# A nanobody against a Legionella response regulator

The target, a response regulator transcription factor from Legionella, is represented by this sequence: MKKIKLYIVDDNEAICDALFLLLNSVYKDQLELKIFNHPAHFLQQYSPEWDGCLIVDMNIPSMSGLELVQEIKSNPCKLKIFMMSGSAKESIINTQLNYGIDEFIEKPFKTDLFLEKITNLI

The starting binder is a nanobody of 118 residues: ELQLVESGGGLVQAGGSLTVSCAASGRTISDFIMGWSRQAPGKERELVAVIFSDGATSYADTVKGRFTISRDNAKNTLYLQMNSLKPEDTAMYYCAAFRYADGGENYWGQGTQVTVSG

Structure prediction before any mutation:
């Protein structure tokens, strides 16, 4: 059975916990999920061989989600990038800058759309 | 600012049922992700039930099938119906509201104690 590899980078532990419950309810034993509350911790563990989908919050105080993506995209990267943004304005700006982001969703989002977008990337 | 006040906790026998409530004031809860977390002595806080703004619900495996989260937007109140209670469910239960938007806003109540005997 194919494993679904997801990585979340978001400094909001409560949101991460909520997303874990949602993703686990859908993917169950197929799910391989890693949660990072700090972008630096993600970068310390990240390997270019990681595949799957990186779900990253745009607005992280220590290092923005965009800065994180730029860092990992400096070399060949197998991850699909799914950016969560706080407004439509942020989504438009990120598209215009072309940082190699595969999908966007504006918060707050509907759970079925969030899950559909993940499914389309993996 | 959003204020959250839990009530309805108490002592119940194993196998029993209890409903805890969370009254919200200051703001409406309709655009928040709402949840119930619990913390037993010496343990880390655990999110056990969540209801998203679109009404979707999810549960920790430890409570799935026994607990039901619900929201009454007209009363600005969140509920947790707990059935088939076990001694392991003994904890302080906290209501929480999480906002996705701009910088994130997280609000917590003071908690209500649930104690399951037997």
């Amino acid at each position: 059975m194919k494993k679904i590899k997801l990585y979340i980078v978001d400094d909001n532990e409560a949101i991460c916990d909520a997303l874990f419950l949602l993703l686990n309810s859908v993917y169950k034993d197929q799910l391989e999920l890693k949660i990072f509350n700090h972008p630096a911790h993600f970068l310390q563990q990240y390997s270019p061989e990681w595949d799957g989908c990186l779900i990253v919050d745009m607005n992280i105080p220590s290092m923005s989600g965009l800065e994180l993506v730029q860092e990992i995209k400096s070399n060949p990267c197998k991850l699909k990038i799914f950016m969560m943004s706080g407004s439509a304005k942020e989504s438009i700006i990120n598209t215009q800058l072309n940082y190699g982001i595969d999908e966007f969703i504006e918060k707050p989002f509907k759970t079925d759309l969030f899950l559909e977008k993940i499914t389309n990337l993996i | 600012e959003l204020q959250l006040v839990e009530s309805g906790g108490g002592l119940v026998q194993a196998g029993g049922s209890l409903t805890v409530s969370c009254a919200a004031s200051g703001r409406t809860i309709s655009d928040f992700i709402m949840g119930w977390s619990r913390q037993a002595p010496g343990k880390e806080r655990e999110l056990v039930a969540v209801i998203f703004s679109d009404g979707a619900t999810s549960y920790a495996d430890t409570v799935k099938g026994r607990f039901t989260i619900s929201r009454d937007n007209a009363k600005n109140t969140l509920y947790l119906q707990m059935n088939s209670l076990k001694p392991e469910d003994t904890a302080m239960y906290y209501c929480a509201a999480f906002r996705y938007a701009d910088g994130g806003e997280n609000y917590w109540g003071q908690g209500t104690q649930v104690t399951v005997s037997g």

The site has a helical face, including target Ala14, Ile15, Ala18, Leu21 and Leu22, and beside it a loop running from Lys107 toward Thr111. The binder lays framework Leu47 and part of CDR2 against the helix, reaches Thr111 with the tip of CDR2, and uses CDR3 to cover the area around target Asn12, Ile15 and Lys107. Numbering is sequential along each chain and follows no antibody scheme.

Nothing here is measured: every structure and every effect on binding is a prediction. Each mutant is made from the running best, initially the starting design, and compared with it.

## CDR2 and the neighboring edge of CDR1

The first replacement is Asp54Trp. Binder Asp54 rests against target Thr111 and hydrogen-bonds to both its side chain and its backbone, though it also lies near the like charge of target Asp112. If Asp54Trp is made, the binder is predicted to bind far worse, and the starting design stays. The mutant cannot be placed reliably on the target. Probably the bulky indole cannot reproduce the hydrogen bonds of a compact carboxylate.

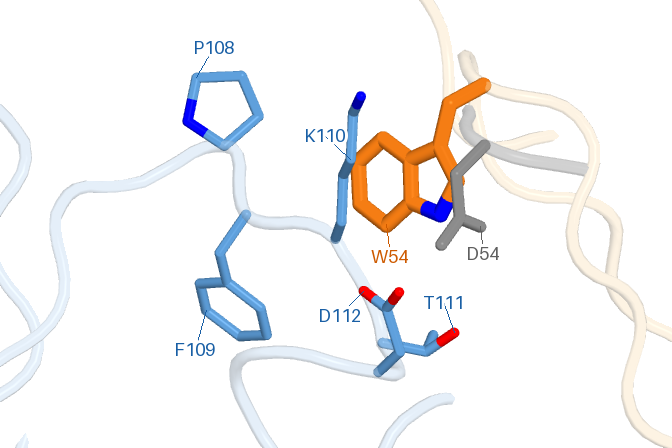
Asp54Trp beside target Lys110, Thr111 and Asp112, with the old side chain gray, the new one orange and target residues blue. Here and below, any dashes link polar atoms that lie close in one sampled model; the text follows the consensus of the predictions, so the two can differ.

Phe52Tyr adds a hydroxyl to a binder ring that sits against target Ala18, Leu22 and Thr111. Looking at Phe52Tyr, the predicted verdict is strongly unfavorable. There is no trustworthy complex to inspect, but I suspect that this largely nonpolar patch offers the hydroxyl little in return for the water it would lose.

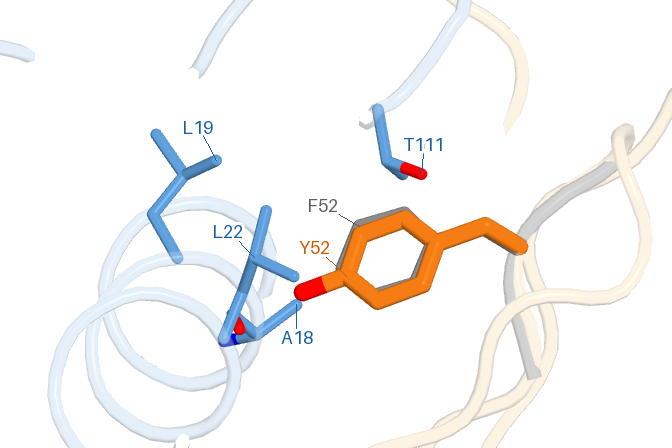
Phe52Tyr laid onto the earlier design's pose, with target Ala18, Leu19, Leu22 and Thr111.

The next mutant pairs Ile33Met with Asp54Asn. Ile33, in CDR1, only grazes target Ile15 and Ala18, while Asp54 makes the hydrogen bonds to Thr111. In this variant, modelled recognition of the target is far poorer, and no dependable binding arrangement emerges. Either exchanging a branched side chain for a flexible one or turning the carboxylate into an amide could be responsible.

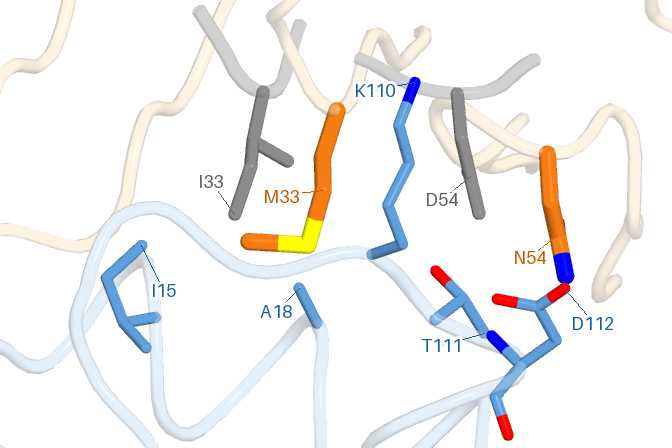
Ile33Met and Asp54Asn, with target Ile15, Ala18, Thr111 and Asp112.

Ser58Leu puts a hydrophobic side chain where the binder's small serine touches target Leu21. For Ser58Leu against this target, the prediction is strongly unfavorable. The leucine keeps Leu21 and reaches target Leu22 as well, which looks like a reasonable match, so the contacts do not explain the loss.

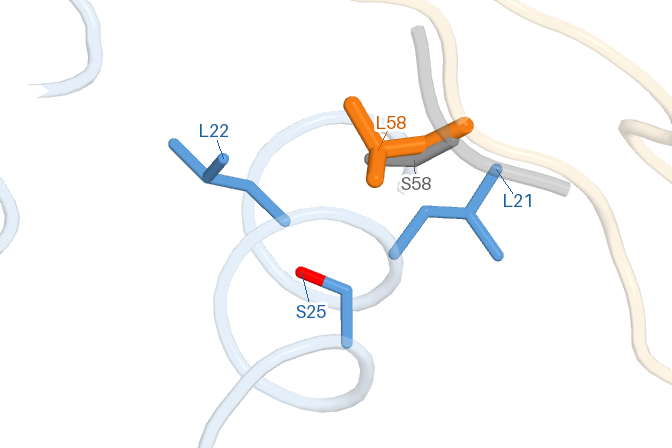
Ser58Leu beside target Leu21, Leu22 and Ser25.

Ser58Asp gives the same neighbor of target Leu21 a negative charge. It renders the binder far less potent in predicted binding. The model settles on no convincing complex; a plausible cost is the partial desolvation of a carboxylate against leucine side chains.

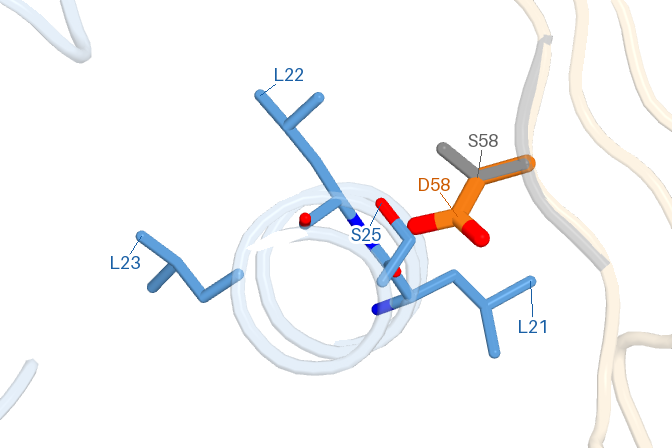
Ser58Asp superimposed on the earlier design's pose, near target Leu21, Leu22 and Ser25.

Ile33Thr changes only the CDR1 residue that brushes target Ile15 and Ala18. If I had to sum up its predicted effect, it would be far worse, so the starting design remains the running best. The mutant's placement is uncertain, and such light contacts hardly explain so large a loss. Perhaps isoleucine supports the neighboring binder loops in a way the smaller, more polar threonine cannot.

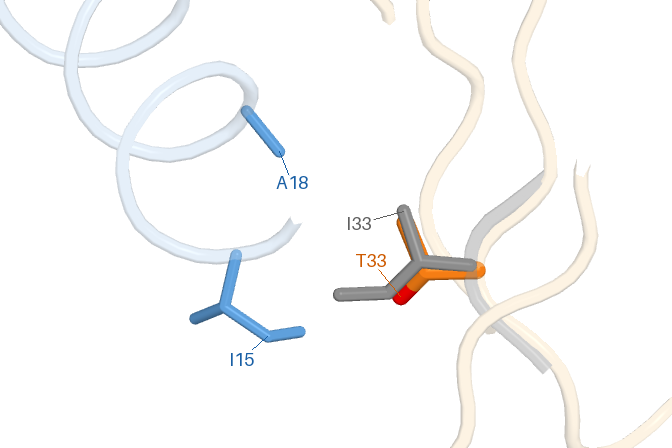
Ile33Thr laid onto the earlier design's pose, with target Ile15 and Ala18.

## CDR3 between the helix and the Lys107 loop

Tyr100Glu exchanges an aromatic ring in CDR3, lying against target Ile15, Lys107 and Phe109, for an acid. If this replacement is made, the binder is expected to bind far better, and the mutant becomes the running best. Glu100 touches target Pro108 in place of the tyrosine's partners, and binder Asp61, in the framework, gains a hydrogen bond to target Asn24. A negative charge may suit the surroundings of Lys107, although Glu100 shows no salt bridge. The distant hydrogen bond suggests that the whole binder also seats itself a little differently.

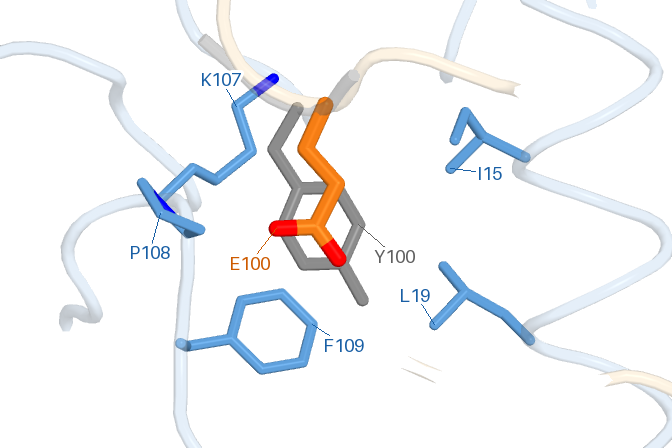
Tyr100Glu among target Ile15, Lys107, Pro108 and Phe109.

With Glu100 carried forward, Asn106Asp alters the binder residue that hydrogen-bonds to target Asn12. Here the computed verdict is neutral, and Asn106 stays. Aspartate keeps the bond, and binder Phe98 picks up a contact with target Ile15. Both side chains can accept a hydrogen bond, which may be all that Asn12 asks of them.

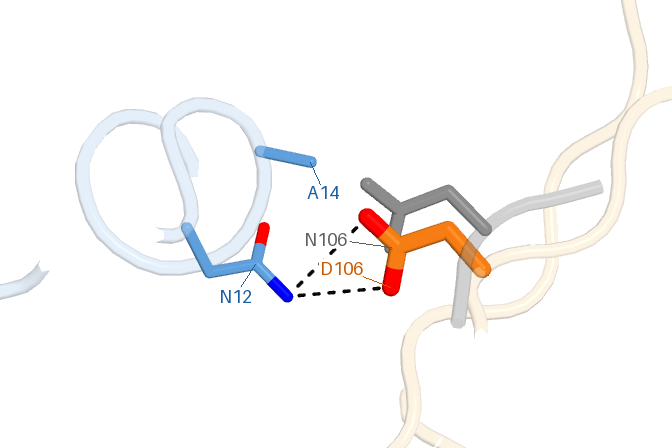
Asn106Asp beside target Asn12 and Ala14.

Phe98Trp enlarges the CDR3 ring that covers target Ala14. In the Phe98Trp variant, predicted recognition is intact but no better, so the replacement is not kept. The indole spans both Ala14 and Ile15. There seems to be room for a larger ring, with little reward for filling it.

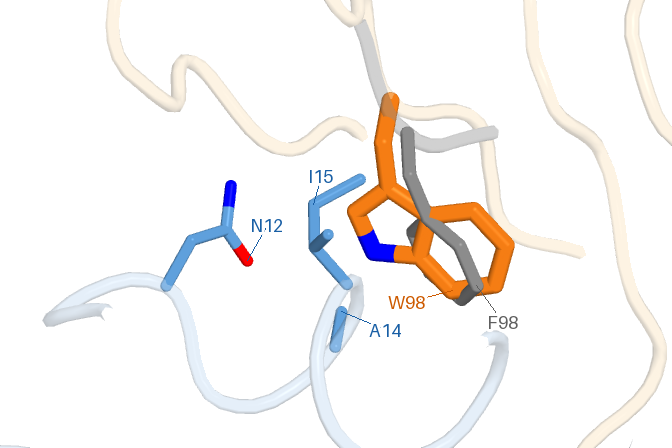
Phe98Trp with target Asn12, Ala14 and Ile15.

## Along the target from Lys107 to Thr111

Asp54His replaces the binder's hydrogen-bonding partner for target Thr111 with an imidazole. For Asp54His, the predicted effect on binding is unfavorable. The histidine lies against target Phe109 and Lys110 and bonds to the backbone of Phe109, leaving Thr111 behind. I infer that a hydrogen bond elsewhere on this stretch is a poor substitute for holding Thr111 by both backbone and side chain.

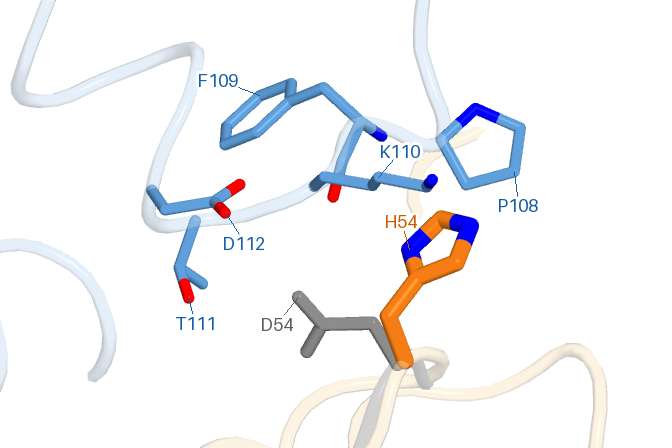
Asp54His alongside target Phe109, Lys110, Thr111 and Asp112.

Phe52Trp puts a larger aromatic where the binder meets target Ala18, Leu22 and Thr111. It renders the binder neither more nor less potent in the prediction, and Phe52 stays. Tryptophan keeps those partners and adds target Leu19 and Phe109, while binder Val50 shifts from target Leu21 to Ala18. The added packing may be offset by that rearrangement. Size alone is therefore unlikely to explain the tyrosine result, though tyrosine was tested without Glu100.

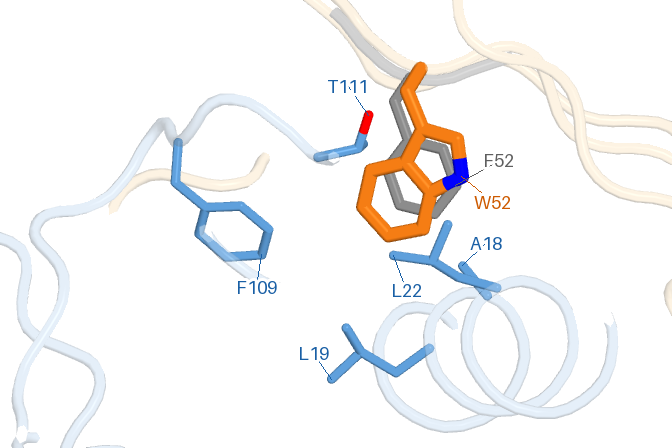
Phe52Trp among target Ala18, Leu19, Leu22, Phe109 and Thr111.

Glu100Val and Glu105His together remove two acids from CDR3. Glu100 touches target Pro108, whereas Glu105 has no lasting contact with the target. In a word, the prediction for this pair is worse. Val100 lies against target Ile15 and Lys107, and His105 finds no steady partner. This fits a preference for an acid over a hydrophobic group at position 100, but the replacement at 105 could contribute too.

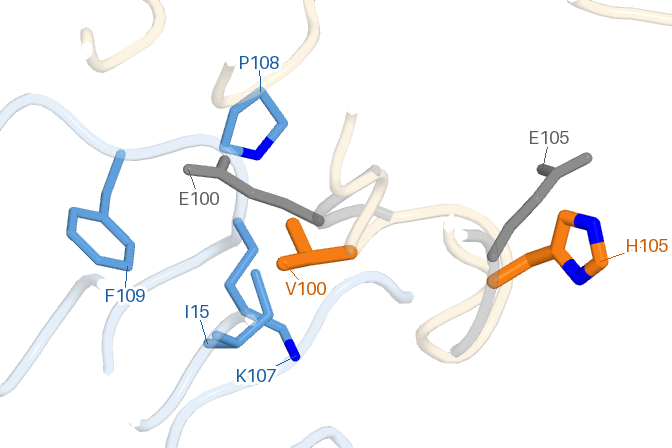
Glu100Val and Glu105His, with target Ile15, Lys107, Pro108 and Phe109.

Ser53Gln comes paired with Arg99Asp. Binder Ser53 just skims target Pro108, and Arg99 makes no consistent contact across the interface. If both replacements are made, the binder is predicted to bind better, and they join Glu100 in the running best. Gln53 still only skims Pro108, Asp99 lightly meets target Asn12, and Glu100 gains packing against target Ile15. A more negative CDR3 might sit more comfortably near target Lys107, or the loop might adjust its shape. The direct contacts explain little, and neither replacement can be credited alone.

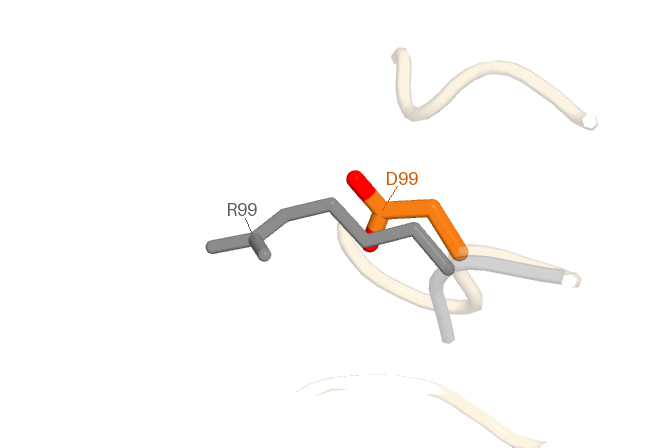
Arg99Asp in the binder, with no target residue close enough to be drawn.

## The Leu21 flank, the central patch and the CDR3 tip

Ser58Ala removes the hydroxyl from the binder residue beside target Leu21. Looking at Ser58Ala, the modelled verdict is neutral, and serine is retained. Alanine makes the same contact, which suggests that the hydroxyl contributes little.

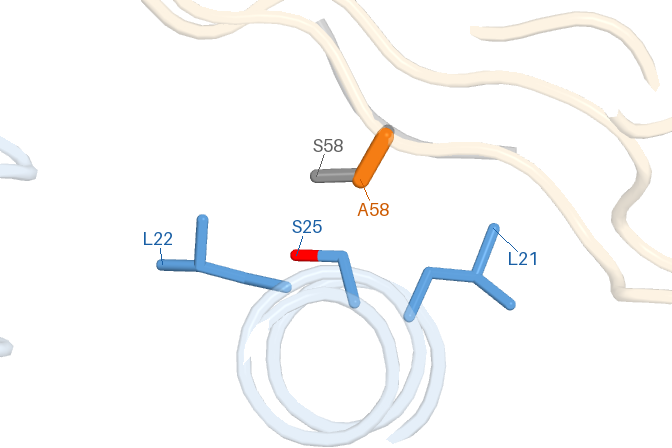
Ser58Ala near target Leu21, Leu22 and Ser25.

Phe52Ser and Asp102Ser alter two separate regions. Binder Phe52 covers target Ala18, Leu22 and Thr111. Asp102, in CDR3, touches target Asn59 and forms a salt bridge with Lys107, close to the like charge of target Asp57. In this variant, predicted recognition is far poorer, with no reliable placement on the target. Losing either the aromatic packing or the salt bridge could be costly, and the pair does not tell us how the cost divides.

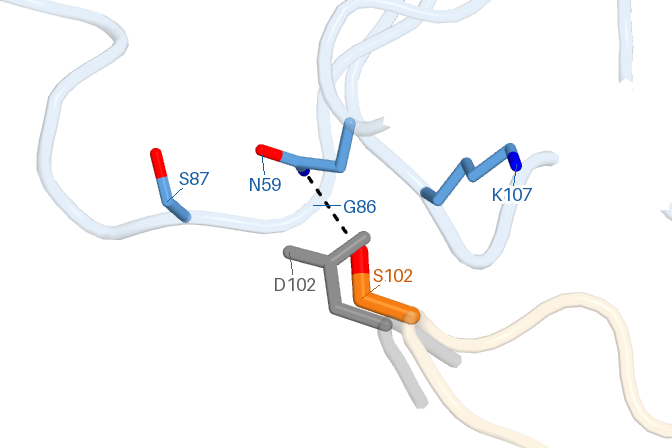
Asp102Ser with target Asn59, Gly86, Ser87 and Lys107.

Ser58Phe brings a large ring to the binder's contact with target Leu21. Ser58Phe against the target comes out as having essentially no predicted effect, and it is not carried forward. The ring reaches target Leu21, Leu22, Ser25 and Thr111, and binder Phe52 gains target Phe109. Meanwhile binder Asp102 loses its salt bridge, and both Asp102 and Asp54 move clear of the target acids near them. These changes may cancel. Since phenylalanine fits here, bulk alone is an unlikely explanation for the leucine result, which came from the starting design.

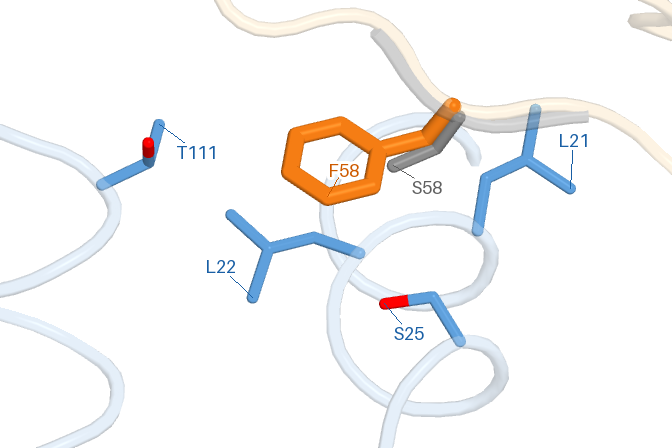
Ser58Phe with target Leu21, Leu22, Ser25 and Thr111.

Tyr59Phe and Gly103Arg change binder residues that lightly brush target Leu21 and Asn59, respectively. Together they leave the binder neither more nor less potent in computed binding, and the running best stands. Phe59 keeps its glancing contact, and Arg103 finds no stable partner. Both positions appear peripheral.

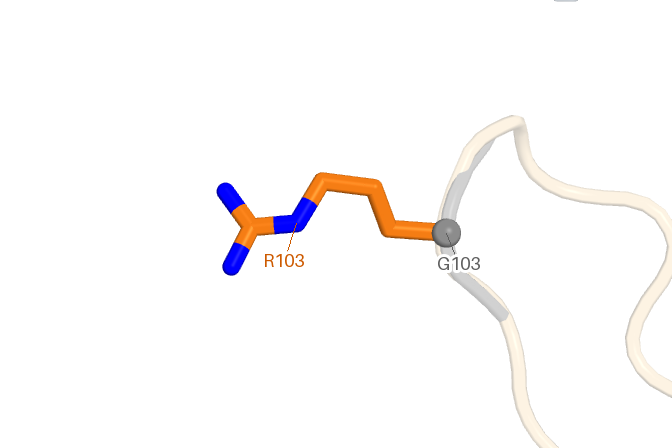
Gly103Arg in the binder, with no target residue near enough to show.

Phe52Leu is combined with Ala56Ser. Both original binder residues touch target Thr111, and Phe52 also covers Ala18 and Leu22. If I had to sum up the prediction in a word, it would be worse. Leu52 only grazes target Leu22, Phe109 and Thr111. Ser56 keeps its contact with Thr111 and adds a hydrogen bond, but binder Asp54 stops packing there and moves away from target Asp112, while binder Lys64 approaches the like charge of target Lys28. I suspect that leucine underfills the space of an aromatic ring, though the serine may share the blame.

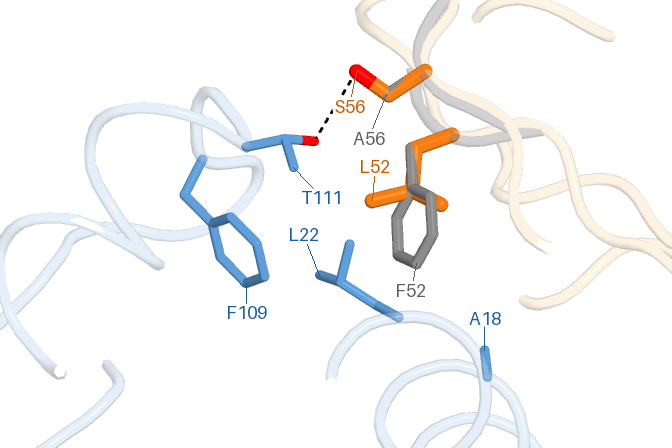
Phe52Leu and Ala56Ser beside target Ala18, Leu22, Phe109 and Thr111.

Ser58Ala and Asn106Asp are now made together, at the binder's contacts with target Leu21 and Asn12. With both in place, the binder is expected to bind about equally well, and neither is kept. Ala58 still touches Leu21 and Asp106 still bonds to Asn12, in keeping with each replacement on its own.

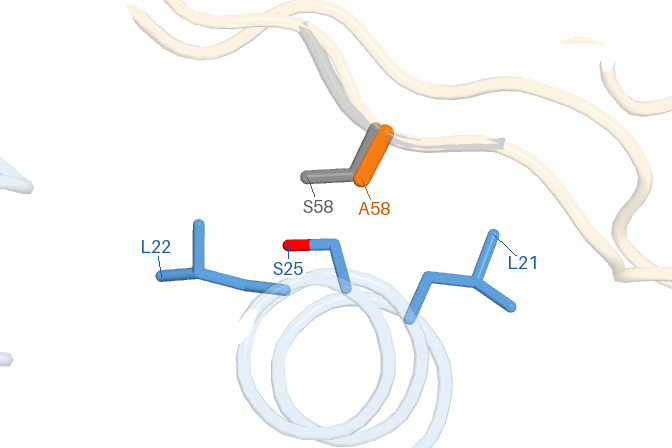
Ser58Ala in the double mutant, with target Leu21, Leu22 and Ser25.

## The interface as a whole

The best design of the series carries Ser53Gln, Arg99Asp and Tyr100Glu: ELQLVESGGGLVQAGGSLTVSCAASGRTISDFIMGWSRQAPGKERELVAVIFQDGATSYADTVKGRFTISRDNAKNTLYLQMNSLKPEDTAMYYCAAFDEADGGENYWGQGTQVTVSG

It is predicted to bind far better than the starting design, and its interface is modelled with confidence. In this complex, binder Glu100 lies against target Ile15, Lys107 and Pro108, and uses its own backbone to hydrogen-bond to Lys107.

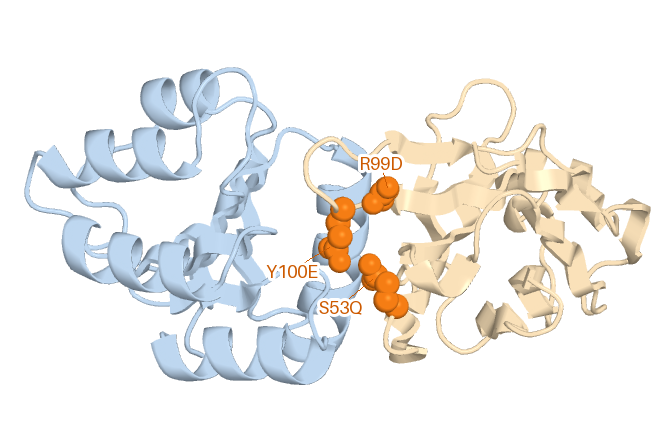
The whole final complex, with the target pale blue, the binder pale orange and the side chains that differ from the start as orange spheres.

Over the target helix, the predictions favor a nonpolar surface, supplied by binder Leu47, Val50, Phe52 and Phe98. Phenylalanine and tryptophan serve about equally at 52 and 98. At target Thr111 they favor the short, hydrogen-bonding Asp54, with Ala56 alongside. Near target Lys107 they favor an acidic CDR3: glutamate at 100 has the clearest support, Asp102 supplies the salt bridge, and Asp99 is favored as a pair with Gln53. Hydrogen bonds from binder Asp61 to target Asn24, and from asparagine or aspartate at 106 to target Asn12, mark the two ends of the site.

The predictions argue against tyrosine at binder position 52, tryptophan or histidine at 54, threonine at 33 and tyrosine at 100. Smaller residues at 52 and valine at 100 also look unfavorable, though only on the evidence of double mutants. At 58, serine or alanine is enough and phenylalanine brings no gain, while leucine and aspartate are strongly disfavored in the starting design. Extra hydrophobic contact does not by itself improve predicted binding in this series; the favored binder keeps its aromatic ring on the helix, its aspartate on Thr111 and its acidic loop beside Lys107.